# Tuning a minibinder against a Gordonia NrtR protein

The target is an NrtR DNA-binding winged helix domain-containing protein from Gordonia, or possibly one domain of it.

Target sequence: MAVDIAVLTVSDGALNVVIQRDEQERAALPGRFVRERRTVEETVREVLELKLGLSPDHVRPHLLAVFSDPDRDPRGWTISVAHAVALPAAELSDVTGELAPVTPTGQLASGERVLYDHAEIIAAATDKLRERYEDQPDPDNLLRPPYTLSELRELHEAILGRRLMRDSFNRRAQPLLAPQLDAEGKPATRVGGGRPARLYAKDAPPTATFGWRLPSPRPDTH

Starting minibinder, 66 residues: GKRSFLLEFEVPVKNADGEIVMETKRLYFEADPDSDEGKDNLRELRAAAKKLRDKFGDKASFRQIS

Predicted starting complex, target first:
Amino acid sequence: MAVDIAVLTVSDGALNVVIQRDEQERAALPGRFVRERRTVEETVREVLELKLGLSPDHVRPHLLAVFSDPDRDPRGWTISVAHAVALPAAELSDVTGELAPVTPTGQLASGERVLYDHAEIIAAATDKLRERYEDQPDPDNLLRPPYTLSELRELHEAILGRRLMRDSFNRRAQPLLAPQLDAEGKPATRVGGGRPARLYAKDAPPTATFGWRLPSPRPDTH
Amino acid sequence: GKRSFLLEFEVPVKNADGEIVMETKRLYFEADPDSDEGKDNLRELRAAAKKLRDKFGDKASFRQIS
């Protein structure tokens, strides 16, 4: 039995997954076999520390699903107790592995196949993350506050794999956010090459939601 | 609070003689059955146990052990 971990992040405006390569350069999720008398949680900590070089005290992957197809591993029948976590890209700067862009369907954007059933694990992890990002502003805290509404919207666009209507997103997100103030009690802003933009942080109960699905602009037909 | 759970099932494995034998597997989990995350995890694990029973017979179980 194995534990495999889908570590997701946003980098360069796109959803990415951490992959590792074997000696034949074949891509897979980081994982380990569950040793006799070890818990699944102990094995998750081992994958984080020994395979990924991440701190198991600060990184808390969650149970995604149990993958039990008899044919998933050609070496013999095994199951994967798959876990997932989304982390800020800055927390992955020293990770063991590489960031691979993921399509909206959870496949590697390069078209490269992953070993075993890891493509199904990646797809399930991305689907779960997208459901959360349809529902709440940055529920996995991938942005460090304070941030602009544009930065928040672009994070959601990268995860959802689609554009969002700016005015509709801002109207739905702003009630769940607090405008930030500078040391003088004036609105805090960030200058990014245009007009200064107001800065925000989350300010709502953890159960507060957008209320319904975030709308996208109509596709460009030109 | 967190409680301990056991997923127990049998799987076919090939022995050194090439024969298919059934081997018992045990996976130990921790979950808080009163939290939303714990409830979701336990729902997933119960569904996994059902899939294992449907595939390999009624020897698969998922139960609280603490």

The site is a largely hydrophobic surface built from target strand residues L63, A65, V66, I79 and V81, with V40 and E41 in a helix and M1 and W77 in loops. The binder's first strand meets target M1, W77 and I79, and its second forms a backbone hydrogen bond with target V40. Its helix runs from target L63 to W77.

All structures here, and the effect of every substitution, are inferred from computational predictions rather than measured.

## E30K

This mutant scores below the starting design, which remains the running best. Binder E30, on the second strand, makes a backbone hydrogen bond to target E41. Lysine might seem a natural partner for that acid, but the mutant cannot be placed reliably, leaving the cause unclear.

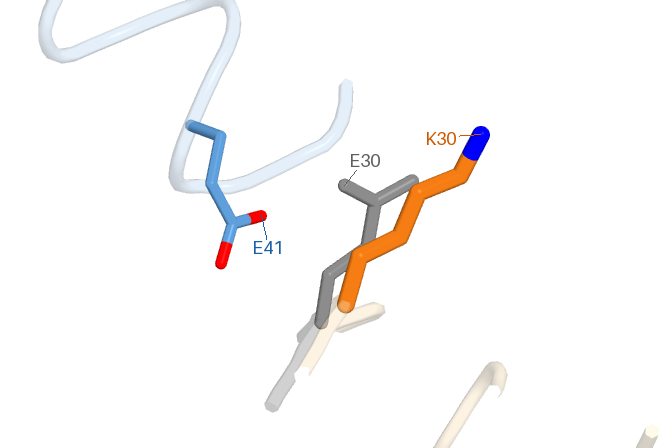
E30K beside target E41, with the old side chain gray, the new one orange and the target blue. Only one of the repeated predictions is pictured each time, with dashes for its possible hydrogen bonds; the description keeps to bonds found in a majority of the models.

## K25I+E30R+E44F

Predicted binding is much weaker with these substitutions. Beforehand, binder strand residues K25 and E30 meet target M1 and E41, while E44 in the helix rests on target A65. No dependable binding mode emerges afterward, and the blame cannot be assigned to any one change.

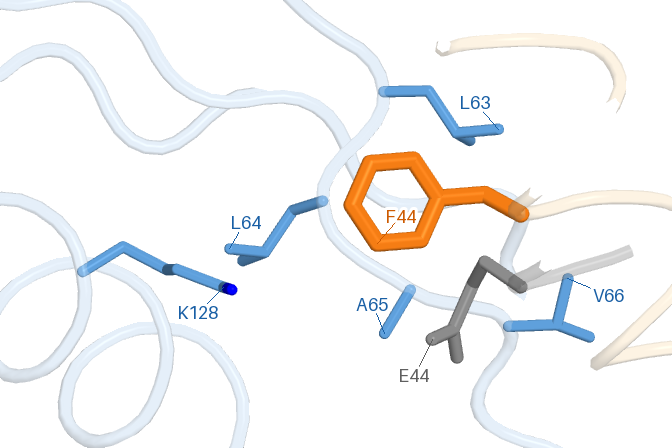
E44F with target L63, L64, A65, V66 and K128.

## F29N

The modelled interface deteriorates sharply with F29N. The phenylalanine, on the binder's second strand, covers target V40 and V81. The mutant's placement is uncertain, but a small polar amide probably makes a poor partner for these valines.

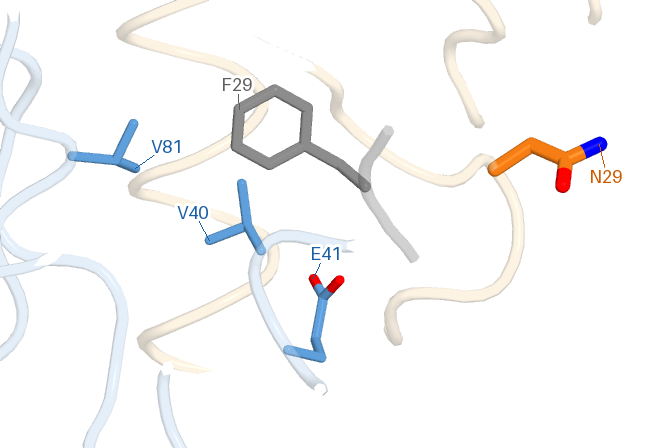
F29N laid onto the earlier design's pose, with target V40, E41 and V81.

## D58L

D58L scores far above the start and becomes the running best. Aspartate in this binder loop has no consistent partner on the target, whereas leucine lies against target W77, plausibly burying more of its indole ring. Nearby, binder F56 gains contact with target S68 and P70, as binder K55 leaves P70.

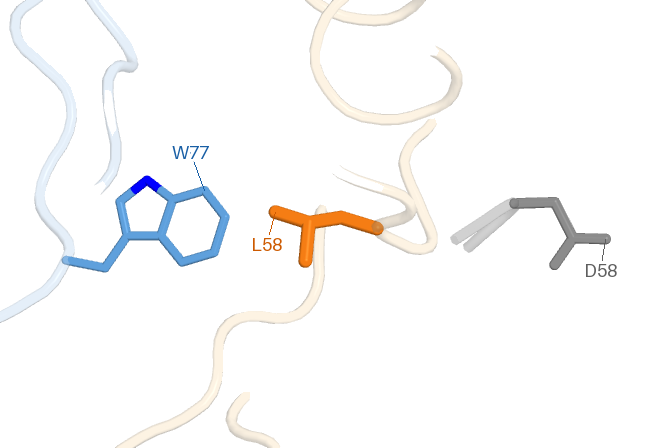
D58L beside target W77, with the old binder laid onto the new pose.

## L52Q

This substitution is computed to be strongly unfavorable. In the running best, L52 of the binder helix only grazes target S68. Glutamine forms a hydrogen bond with that serine, but binder F56 loses target W77 and picks up target D69. The new bond apparently fails to repay the lost aromatic packing.

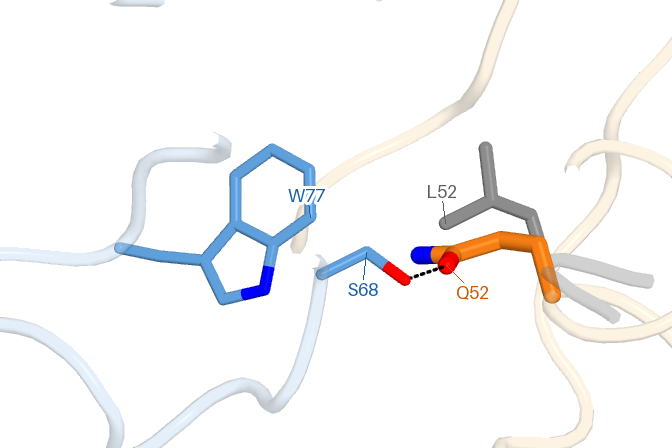
L52Q with target S68 and W77.

## P12L+Y28L+E30N

The modelled interaction gets much weaker with this combination. In the running best, binder P12 on the first strand touches target W77. On the second, Y28 rests on target T39 and pairs its backbone with target V40, while E30 bonds to target E41. Asparagine removes a like charge near E41, but with no trustworthy arrangement for the mutant, the individual effects are unknown.

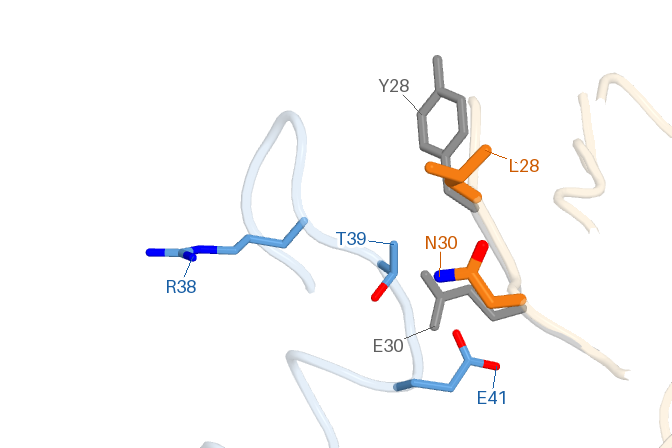
Y28L+E30N laid onto the earlier design's pose, with target R38, T39 and E41.

## L7V

L7V scores far below the running best. Binder L7, on the first strand, makes only marginal contact with target I79, and the mutant has no reliable placement. Contacts do not explain so large a drop; the longer leucine may support the binder's own core.

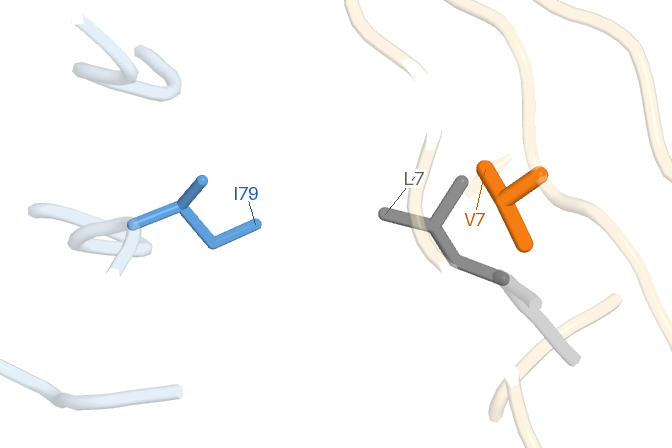
L7V next to target I79.

## L7A+F29N+F56D

Together, these substitutions make predicted binding far weaker. Alanine shortens binder L7, asparagine removes the ring covering target V40 and V81, and aspartate replaces the helix phenylalanine lying on target S68, P70 and W77. The resulting geometry is uncertain. F29N is already very unfavorable alone, so this mutant says little about the other changes.

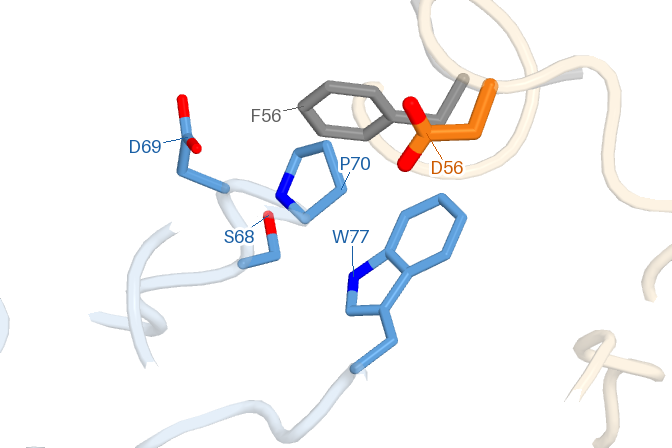
F56D laid onto the earlier design's pose, with target S68, D69, P70 and W77.

## P12D

With P12D, the modelled interface deteriorates greatly. Proline on the binder's first strand offers a nonpolar ring to target W77. Aspartate's contacts cannot be established, but it brings charge to an aromatic surface and frees the backbone, either of which could be costly.

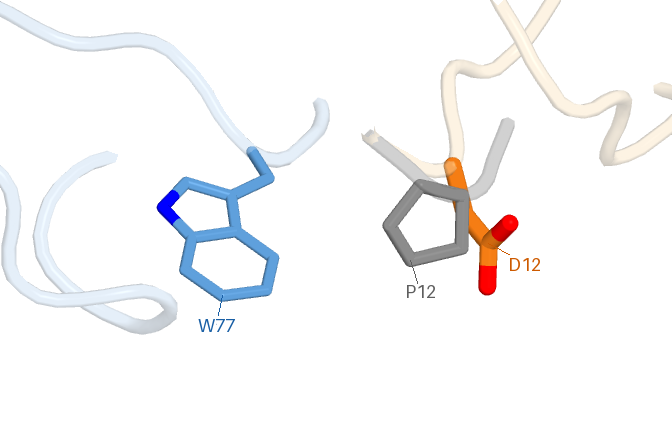
P12D laid onto the earlier design's pose, beside target W77.

## L58M

This mutant scores far below the running best. Methionine in the binder loop still reaches target W77, as leucine does, but binder P12 loses its contact with that tryptophan. Leucine's branched shape may let the surrounding residues fit together better.

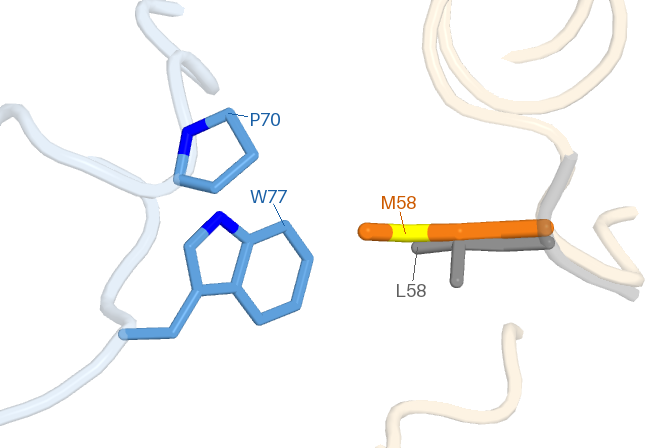
L58M with target P70 and W77.

## V11L

Predicted binding is stronger with V11L, which joins D58L in the running best. Valine on the binder's first strand only brushes target W77, whereas leucine settles against both W77 and target M1. The extra carbon seems to supply the reach to bridge these hydrophobic side chains.

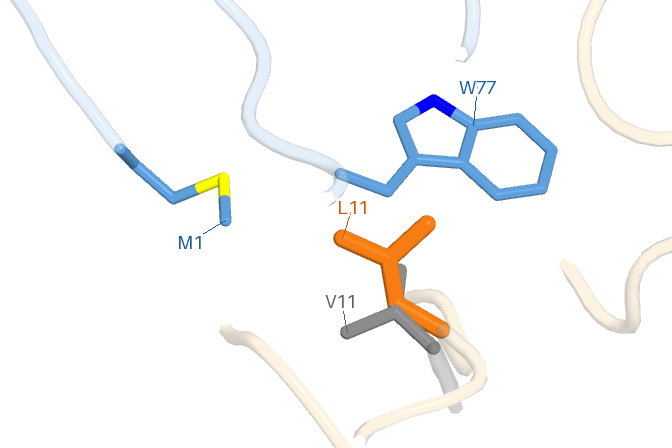
V11L with target M1 and W77.

## E30R+D40E+E44I

The modelled interface improves, and all three substitutions are carried forward. Binder R30 gives up the backbone hydrogen bond and only skims target E41. In the binder helix, E40 just reaches target K128, where D40 has no stable contact. Binder E44 lies on target L63 and A65, and I44 keeps only L63.

Isoleucine should suit that leucine better than glutamate does, and both new charged residues sit near opposite charges, but no contribution is isolated. E30R also appears in the much lower-scoring K25I+E30R+E44F, so the accompanying changes matter.

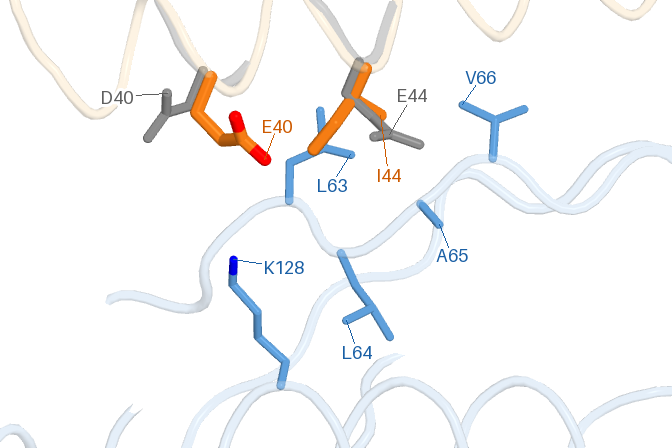
D40E+E44I with target L63, L64, A65, V66 and K128.

## F29T

F29T scores about level with the running best and is not kept. Threonine retains target V40, loses target V81 and forms a hydrogen bond to target E41. Binder L27 shifts from target I79 to V81, binder Y28 and I44 gain target R37 and A65 respectively, and binder L11 loses target M1. This repacking, with threonine's methyl group, may explain why it is tolerated where asparagine, in an earlier background, is not.

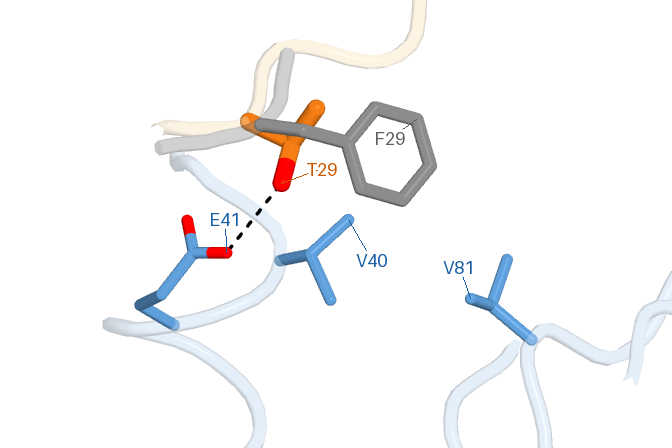
F29T with target V40, E41 and V81.

## K2Y+E37Q+I44V

Predicted binding is essentially unchanged, so the running best stands. Binder loop position 2 has no persistent target contact as lysine or tyrosine. In the helix, position 37 stays at the fringe of target H62, and valine meets target L63 as isoleucine does. The similar contacts fit the similar outcome.

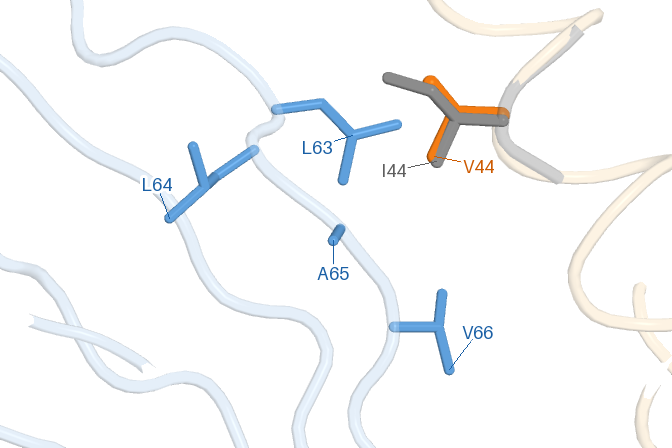
I44V with target L63, L64, A65 and V66.

## F9Y

F9Y is computed to be unfavorable. Either ring on the binder's first strand contacts target M1 and I79, but with tyrosine, binder L11 loses target M1. The added hydroxyl may disturb this nonpolar cluster.

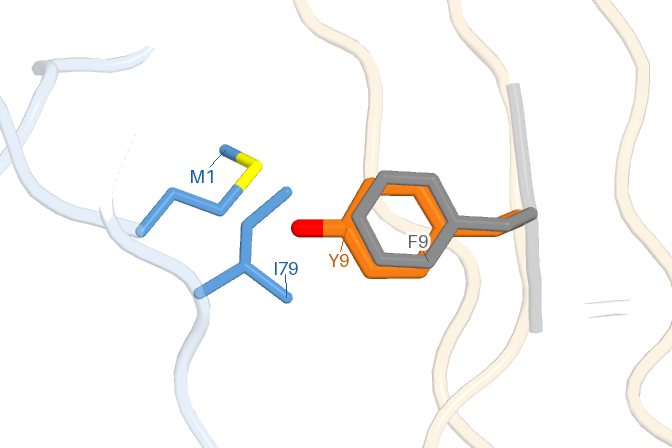
F9Y with target M1 and I79.

## Y28L+F29L+K51L

The modelled interaction gets far weaker in this mutant. Binder L28 preserves the contact with target T39 and the backbone bond to target V40, and helix position 51 still only grazes target S68. Binder L29 keeps target V40 but loses V81.

Elsewhere, binder L27 moves from target I79 to V81 and binder I44 gains target A65, while binder L11 and L45 lose target M1 and L63 respectively. Much of this also happens with the neutral F29T, so the contacts do not single out a cause.

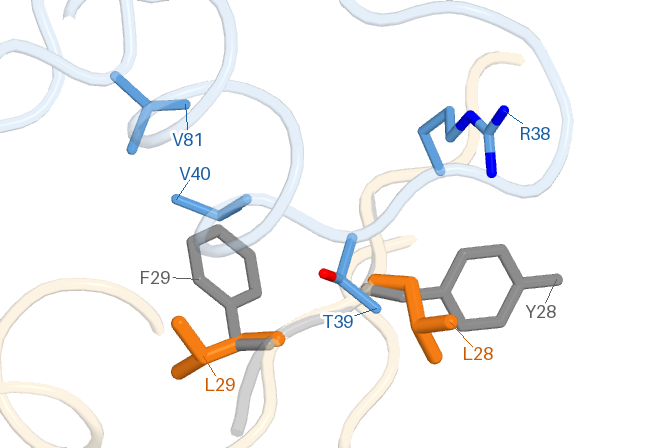
Y28L+F29L with target R38, T39, V40 and V81.

## V11L+E30R+D40E+E44I+D58L

The overall best design carries these substitutions. It scores far above the start, and its interface is predicted with confidence.

Final sequence: GKRSFLLEFELPVKNADGEIVMETKRLYFRADPDSDEGKENLRILRAAAKKLRDKFGLKASFRQIS

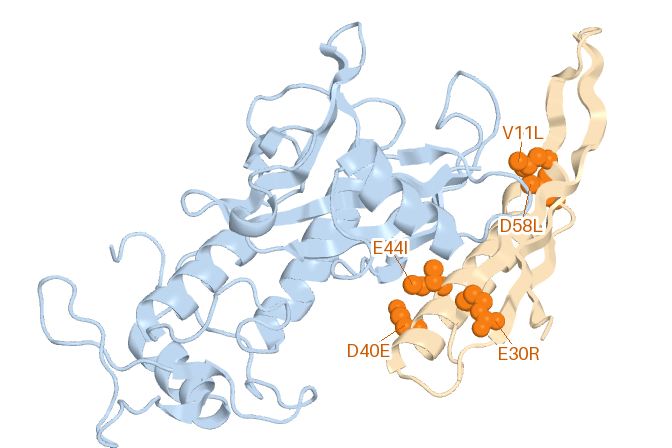
The whole final complex, with the target pale blue, the binder pale orange and side chains that differ from the start as orange spheres.

## What this target wants from a binder

The predictions favor nonpolar side chains surrounding target W77: leucine at binder positions 11 and 58, proline at 12 and phenylalanine at 56. Binder F9, L11, K25 and L27 cover target M1, with F9 and L27 also reaching target I79. The second strand pairs with target V40 through the backbone of binder Y28, while binder F29 covers target V40 and V81; threonine is tolerated in its place.

Along the helix, binder N41, I44 and L45 meet target L63, and binder A48 meets target V66. Isoleucine or valine appears suitable at 44, though R30, E40 and I44 are supported only as a set.

The predictions disfavor aspartate at binder positions 12 and 58, asparagine at 29, lysine at 30 and glutamine at 52. They also penalize the conservative L7V, F9Y and L58M, suggesting that side-chain shape matters here alongside hydrophobicity.